Researcher: The target is FhaB, an FHA domain-containing protein from the Terrabacteria group, possibly just one domain of it. The binder is a nanobody, and numbering is sequential along each chain.

Target: MDTSRGQIIVQLQGATVQTVDLTADSLTIGRVPDNGLVLPIPPVSRHHAELRLTAQGPVITDLGSTNGTYVGGVRLVAHQEFPLIPGIPVQIGPFVLTYSPT

Starting nanobody: QVKLQESGGGLVQPGGSLRLSCASSVPIFRIYITGWYRQAPGKQRELVAGIFSNGLTFYADSVKGRFTISRDDAKNTVFLQMNSLTTEDTAVYYCNAFGDEGGEDKDYWGQGTQVTVSS

The predicted pose of the binder on its target:
Amino acid sequence: MDTSRGQIIVQLQGATVQTVDLTADSLTIGRVPDNGLVLPIPPVSRHHAELRLTAQGPVITDLGSTNGTYVGGVRLVAHQEFPLIPGIPVQIGPFVLTYSPT
Amino acid sequence: QVKLQESGGGLVQPGGSLRLSCASSVPIFRIYITGWYRQAPGKQRELVAGIFSNGLTFYADSVKGRFTISRDDAKNTVFLQMNSLTTEDTAVYYCNAFGDEGGEDKDYWGQGTQVTVSS
């Protein structure tokens, strides 16, 4: 069992609506309930993105989403891992997600 | 232009109840997220409750078990039932909606309704 290695803070309109503890090596993100983080609105793809905790730090991968995953305002290339810096916003639909390490 | 109209605020004694309503003035085909936020004087705006288009709800910890959000999709109206009110709930309550209008995803805010909990 992995110990917590930080959190994903989910915000709408600048207000925190959810906090997800990172207790496994990966977190899937998408509209449907089999994701580790569920963002249940139509602009979010069923399986939208994946966050992985690697030895070199967290990475995020867009899984071919319809509307894209944005890091720091830049749209990610699908299926390519992108390093995630703590505090740098990830946007999926109206949600802003930030990584907060322990 | 989408307009959100809150109603139902007022003065209530501690332990009392109020029901807030938020109605859209235009037909919005898709409302993905509707929610209530509040702001007390000198404080930052904070989440109260929200509801997704699929019916899932979320609440601030401070209101769980006392407040209930619901919606009537046929009327594009969202309700906030507030029970067991305390003076800590005194604030202006704002309705927010996020959804599609004319092919663009947009946020809409109401003008707010005052809720005052006082003896």
């Amino acid at each position: 069992m992995d110990t917590s290695r930080g959190q994903i803070i989910v915000q709408l309109q600048g207000a925190t609506v959810q906090t997800v503890d990172l207790t496994a090596d990966s977190l899937t993100i998408g509209r449907v309930p089999d994701n580790g983080l569920v963002l249940p609105i139509p602009p979010v793809s069923r399986h939208h993105a994946e966050l992985r905790l690697t030895a070199q730090g967290p990475v995020i991968t867009d899984l071919g989403s319809t509307n894209g995953t944005y890091v720091g305002g830049v749209r990610l290339v699908a299926h390519q891992e992108f390093p995630l810096i703590p505090g740098i916003p990830v946007q999926i639909g109206p949600f802003v997600l930030t990584y907060s390490p322990t | 232009q989408v307009k959100l109209q809150e109603s139902g605020g007022g003065l209530v004694q501690p332990g009392g109840s109020l029901r807030l309503s938020c109605a859209s003035s235009v037909p919005i085909f898709r409302i993905y997220i509707t929610g209530w936020y509040r702001q007390a004087p000198g404080k930052q705006r904070e989440l109260v409750a929200g509801i997704f288009s699929n019916g899932l709800t979320f609440y601030a910890d401070s209101v769980k078990g006392r407040f209930t959000i619901s919606r009537d999709d046929a009327k594009n109206t969202v309700f906030l039932q507030m029970n067991s009110l305390t003076t800590e709930d005194t604030a202006v309550y704002y309705c927010n909606a996020f959804g599609d209008e004319g092919g663009e995803d947009k946020d809409y805010w109401g003008q707010g309704t005052q809720v005052t909990v006082s003896s």

What is the site like?

Modeller: It is largely nonpolar. The target's strands contribute Leu12, Ala15, Thr16, Val17, Gln18, Val38 and Phe95, and its loops add Gln13, Pro40, Ile41, Pro42, Pro43 and Pro94. All structures and outcomes here are computed, not measured. Each mutant is compared with the reference, the best design so far.

Researcher: What does D105M do in the nanobody's CDR3?

Modeller: The modelled interface improves. Asp105 only grazes the target's Pro43, whereas methionine packs against it, probably because a nonpolar chain suits a proline ring better than a carboxylate does. This mutant becomes the reference.

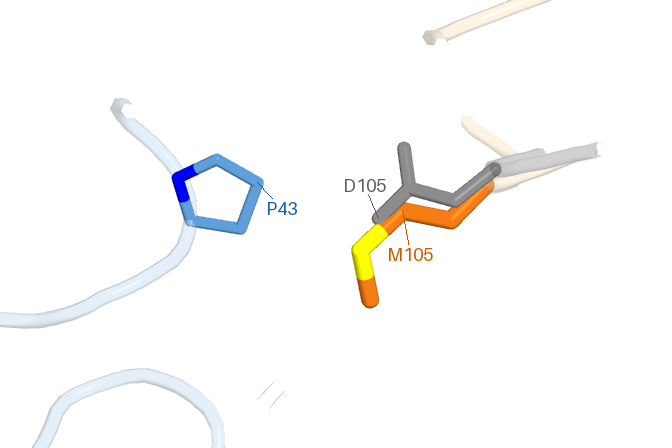
D105M beside the target's Pro43, with the old side chain gray, the new one orange and target residues blue. These views use one predicted model apiece and draw its polar contacts as dashes; the description keeps to bonds found in a majority of the models.

Researcher: And D107N, in the same loop?

Modeller: It ranks far lower. Asp107 hydrogen-bonds to the target's Gln13, and with asparagine there is no reliable pose. The neutral amide may be a poorer partner, but no new contacts are available to check that.

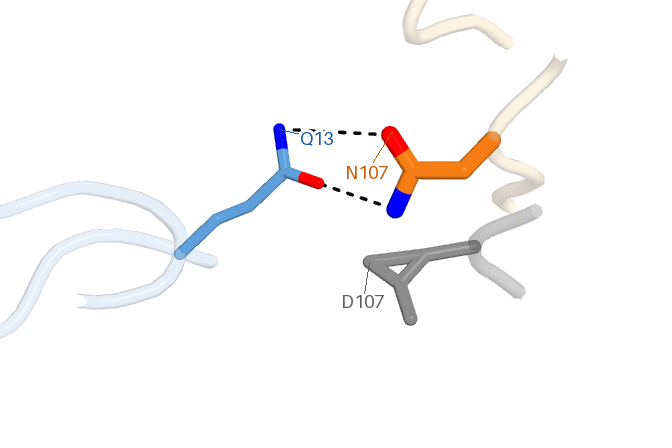
D107N beside the target's Gln13.

Researcher: What about I33V in CDR1 with F52Y and N54V in CDR2?

Modeller: Together they come out ahead in the prediction and are carried forward. Val33 keeps the target's Leu12 but gives up Ile41. Tyr52 covers the target's Pro40, Ile41 and Phe95 as phenylalanine does, and Val54 packs on Pro40, which asparagine hardly reaches. Elsewhere, the binder's Phe98 gains the target's Leu12 and Gln13, and Met105 gains Pro94, while framework Tyr37 and Trp109 leave Gln13. Added nonpolar packing may explain the gain, but this mutant cannot apportion the credit.

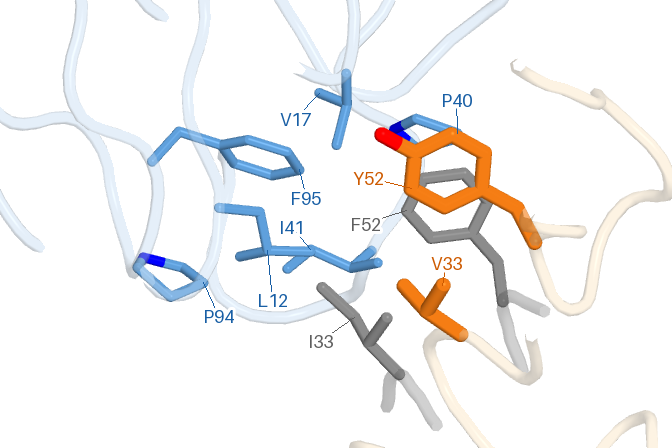
F52Y and I33V with the target's Leu12, Pro40, Ile41 and Phe95.

Researcher: How does Y52K fare?

Modeller: It is predicted to weaken binding greatly, and no dependable pose emerges. Lysine replaces the ring on the target's Pro40, Ile41 and Phe95 with a flexible, charged chain, a likely mismatch for that greasy patch.

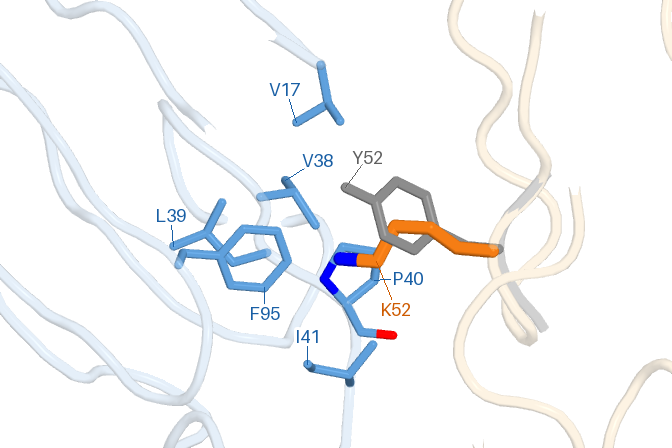
Y52K laid onto the reference pose, near the target's Pro40, Ile41 and Phe95.

Researcher: And Y32W in CDR1 with L56M in CDR2?

Modeller: The pair ranks higher and enters the reference. Trp32 lies on the target's Ile41, Pro42 and Pro43, as tyrosine does, but offers a broader ring. Met56 retains leucine's contact with the target's Pro40 and also reaches Val38. Either substitution could be responsible.

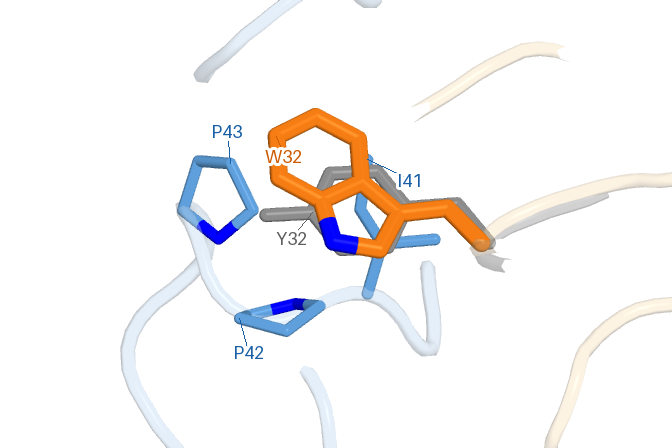
Y32W against the target's Ile41, Pro42 and Pro43.

Researcher: What happens with V33T, Y52G and F58Y?

Modeller: The modelled interface deteriorates sharply, leaving no trustworthy pose. Glycine removes the ring from the target's Pro40, Ile41 and Phe95, while the other substitutions add hydroxyls to side chains that rest on its Leu12 and Val17. All three could plausibly hurt.

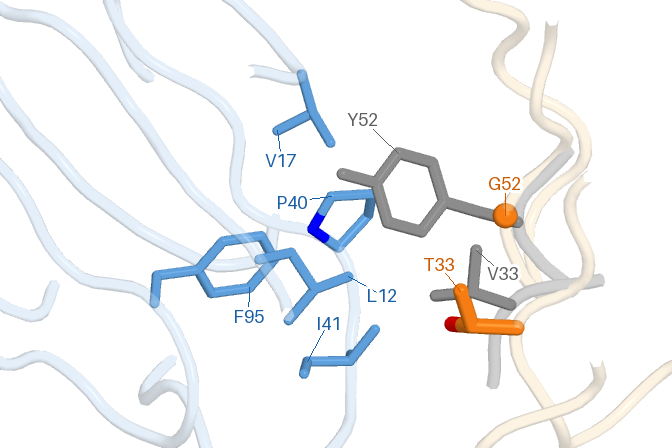
Y52G and V33T laid onto the reference pose, near the target's Leu12, Pro40, Ile41 and Phe95.

Researcher: And Y52R, N96F and D107N?

Modeller: They come out far behind in the prediction, with the pose unresolved. In the current reference, Asn96 and Asp107 only brush the target's Gln13. Arginine's charge in place of the well-packed Tyr52 is one suspect, though D107N also does badly alone.

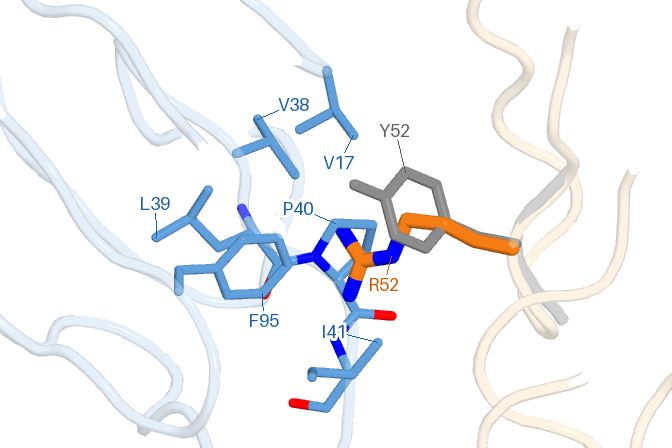
Y52R laid onto the reference pose, near the target's Pro40, Ile41 and Phe95.

Researcher: What about Y52H?

Modeller: This mutant ranks much lower and has no convincing pose. Histidine is aromatic, but perhaps too small and polar to replace tyrosine on the target's Pro40, Ile41 and Phe95.

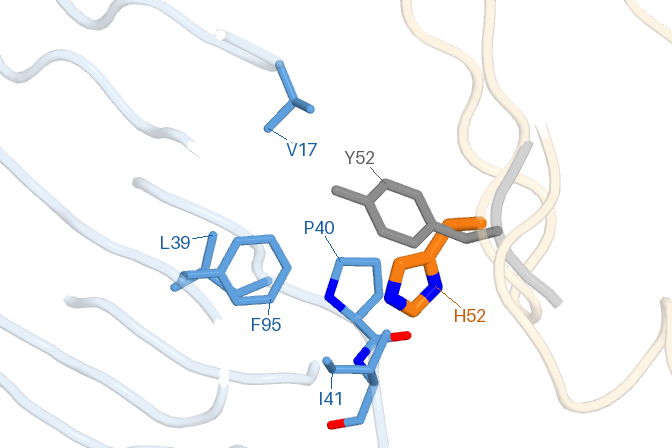
Y52H laid onto the reference pose, near the target's Pro40, Ile41 and Phe95.

Researcher: How do W32I and F98S do?

Modeller: They are predicted to weaken binding severely, and the placement becomes uncertain. Two rings go at once: Trp32 from the target's Ile41, Pro42 and Pro43, and Phe98 from its Leu12, Gln13 and Pro94. The smaller replacements presumably cover too little.

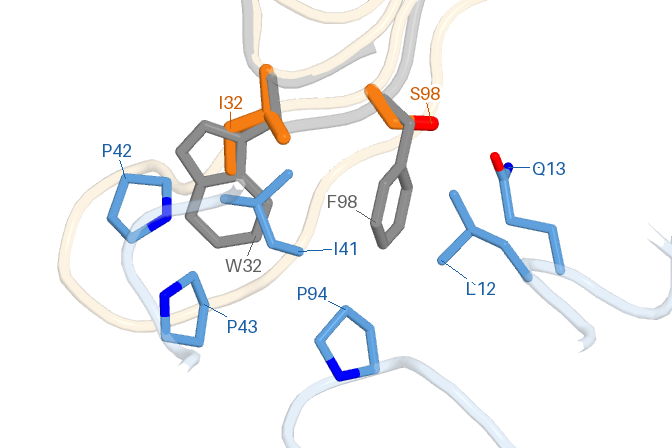
W32I and F98S laid onto the reference pose, near the target's Leu12, Gln13, Ile41, Pro42, Pro43 and Pro94.

Researcher: And V54I, F58W and M105Q?

Modeller: The modelled interface deteriorates greatly. Ile54 still meets the target's Pro40, Trp58 adds Leu12 to its Val17 contact, and Asp107 regains its hydrogen bond to Gln13. Gln105, however, keeps Pro43 and loses Pro94. That loss or the extra bulk may be the cost; new contacts do not guarantee a better fit.

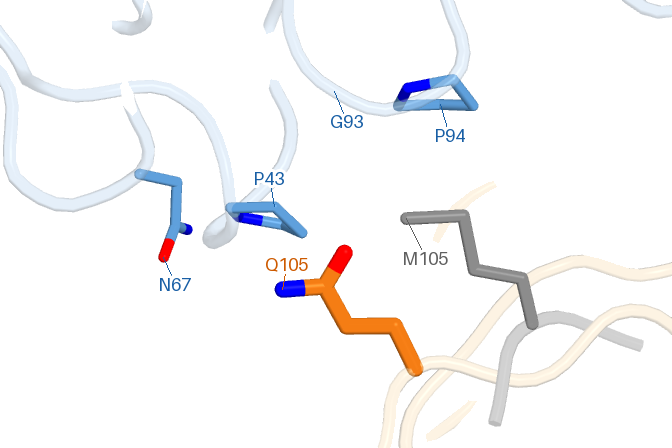
M105Q with the target's Pro43, Asn67, Gly93 and Pro94.

Researcher: What does F58L do?

Modeller: It comes out behind in the prediction. Leucine still packs on the target's Val17, probably with less surface than the ring. In the binder's framework, Leu47 shifts from the target's Ala15 to Val17, and Tyr37 picks up Ala15.

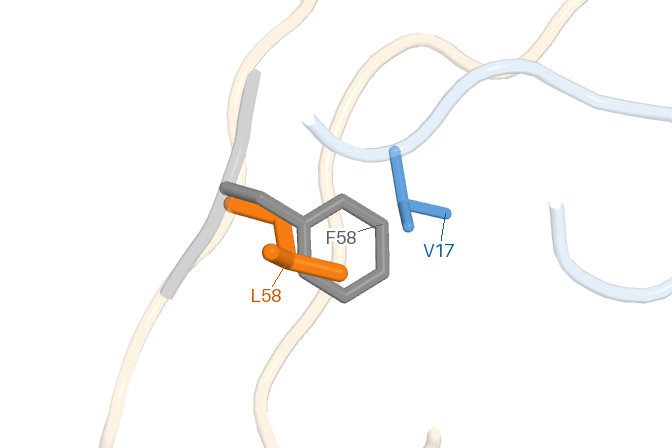
F58L against the target's Val17.

Researcher: And W32V with Y52L?

Modeller: The mutant ranks far lower, without a credible pose. Both replacements are hydrophobic, so greasiness alone seems insufficient where the reference lays rings over the target's Pro40 to Pro43 and Phe95.

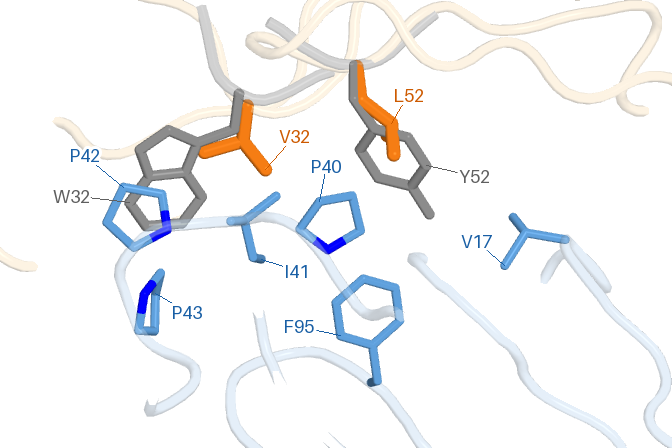
Y52L and W32V laid onto the reference pose, near the target's Pro40 to Pro43 and Phe95.

Researcher: What about F58K with F98H?

Modeller: The prediction puts them far behind. Lys58 merely skims the target's Val17 and Gln18, where phenylalanine packs on Val17. His98 holds Leu12 and Gln13 but loses Pro94. The binder's Leu47 and Met105 also lose the target's Ala15 and Pro43, respectively, suggesting that these polar replacements loosen the wider interface.

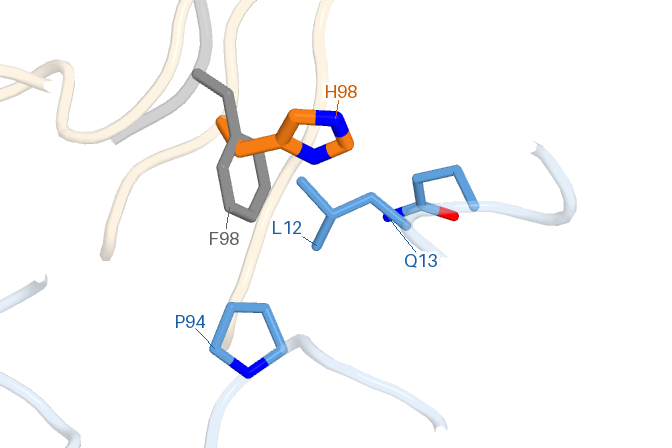
F98H with the target's Leu12, Gln13 and Pro94.

Researcher: And Y52H with F98D?

Modeller: Predicted binding weakens greatly, and no pose is reliable. Aspartate puts a charge where Phe98 meets the target's Leu12, Gln13 and Pro94, but Y52H is already enough for such a result, so the effect of F98D is unknown.

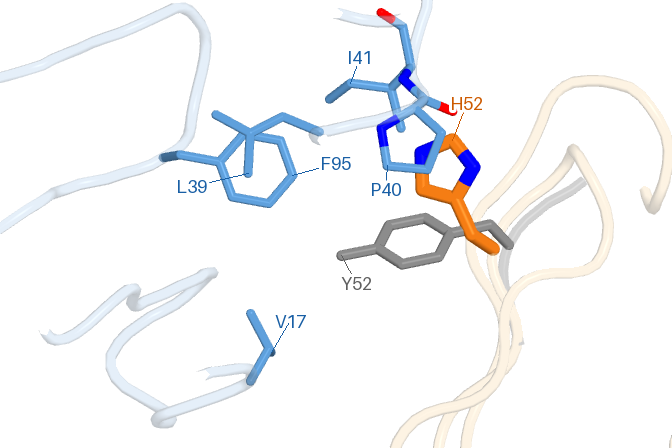
Y52H laid onto the reference pose, near the target's Val17, Pro40, Ile41 and Phe95.

Researcher: How about Y52F with N96G?

Modeller: The modelled interface deteriorates steeply. Phe52 keeps the target's Pro40, Ile41 and Phe95, and Gly96 gives up only a faint touch on Gln13. Those contacts do not explain so large a drop, though glycine might loosen the base of CDR3.

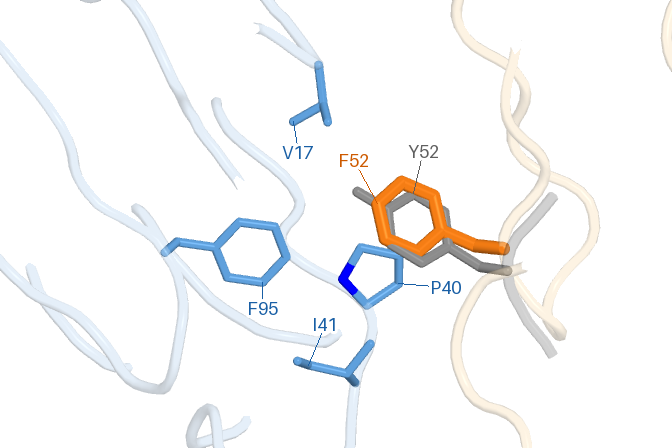
Y52F, from the double mutant, with the target's Pro40, Ile41 and Phe95.

Researcher: And Y52F alone?

Modeller: It ranks lower, though less drastically, which suggests that N96G adds its own penalty. The ring meets the same three target residues, so tyrosine's hydroxyl appears to help in a way the contacts do not reveal.

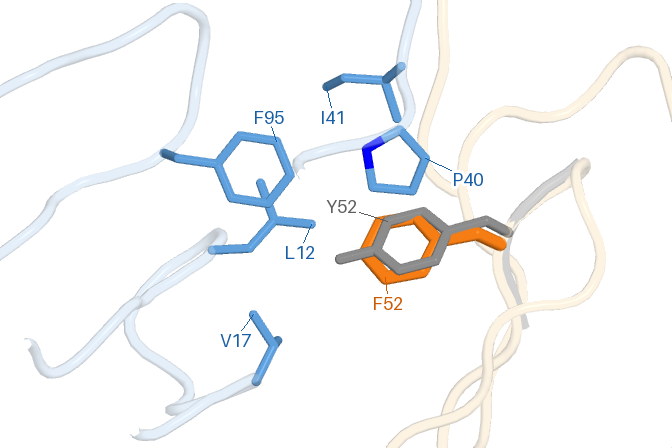
Y52F with the target's Leu12, Val17, Pro40, Ile41 and Phe95.

Researcher: What does W32R do?

Modeller: It is predicted to weaken binding sharply, and the pose is left in doubt. Tryptophan spreads over the target's Ile41, Pro42 and Pro43, which probably suit a broad ring much better than arginine's charged chain.

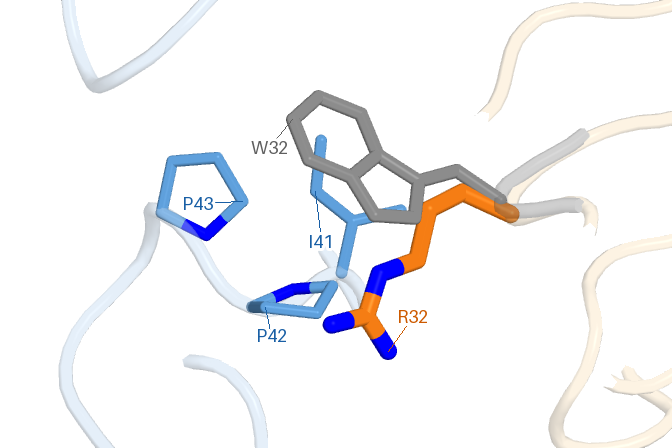
W32R laid onto the reference pose, near the target's Ile41, Pro42 and Pro43.

Researcher: What about V33M, Y52F and V54I?

Modeller: They come out far behind in the prediction. Met33 and Ile54 keep the target's Leu12 and Pro40, respectively, Phe52 adds Leu12 to its usual partners, and Asp107 hydrogen-bonds to Gln13. The contacts give no clear cause, but enlarging the two valines may strain the fit beyond the cost of Y52F.

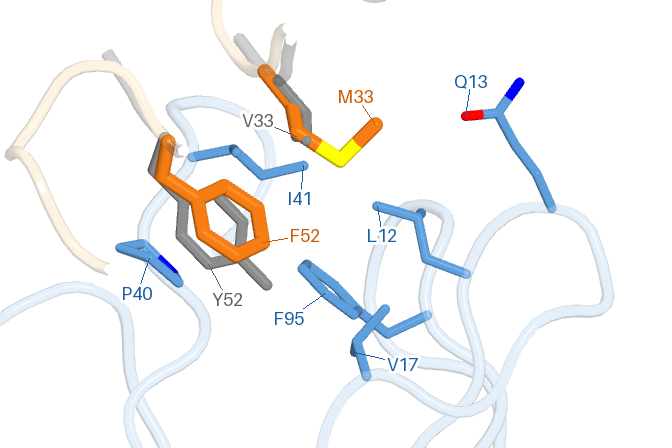
Y52F and V33M with the target's Leu12, Pro40, Ile41 and Phe95.

Researcher: And V33L with Y52W?

Modeller: The pair ranks far lower. Leu33 scarcely meets the target's Leu12, which valine packs against, while Trp52 adds Leu12 to Pro40, Ile41 and Phe95. The binder's Tyr37 gains the target's Ala15. The two larger side chains may compete for the space beside Leu12.

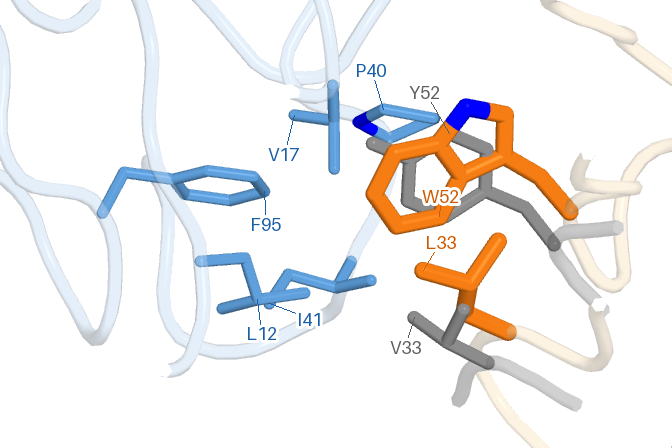
Y52W and V33L with the target's Leu12, Pro40, Ile41 and Phe95.

Researcher: Which design is best overall?

Modeller: The one carrying Y32W, I33V, F52Y, N54V, L56M and D105M. It ranks far higher than the start, and its interface is confidently predicted.

Final nanobody: QVKLQESGGGLVQPGGSLRLSCASSVPIFRIWVTGWYRQAPGKQRELVAGIYSVGMTFYADSVKGRFTISRDDAKNTVFLQMNSLTTEDTAVYYCNAFGDEGGEMKDYWGQGTQVTVSS

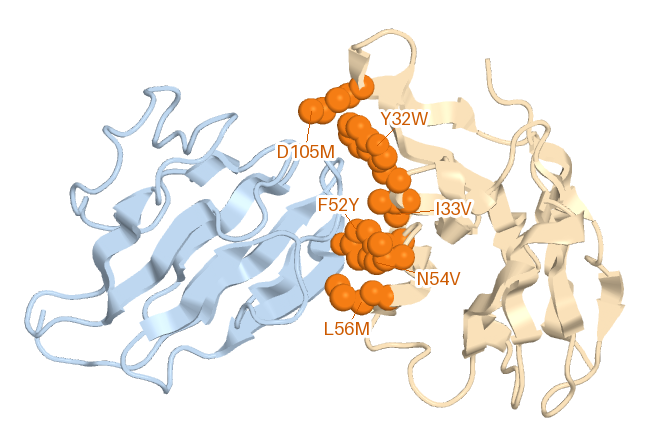
The final complex, with the target pale blue, the binder pale orange and side chains that differ from the start as orange spheres.

Researcher: So what does this target want from a binder?

Modeller: The predictions favor aromatic rings on its nonpolar patches: Trp32 over the target's Ile41, Pro42 and Pro43, Tyr52 on Pro40, Ile41 and Phe95, Phe58 on Val17, and Phe98 on Leu12, Gln13 and Pro94. Position 52 appears especially selective, since even phenylalanine ranks lower. Around these rings, the favored design has compact valines at 33 and 54, on the target's Leu12 and Pro40, and flexible methionines at 56 and 105, reaching Val38 and Pro40 on one side and Pro43 and Pro94 on the other.

The predictions argue against charged or smaller side chains in place of the rings, against enlarging the valines, and against replacing Asp107 or Asn96 near the target's Gln13. The evidence for positions 33, 54, 56, 96 and 98 is less direct, because their substitutions only appear alongside others.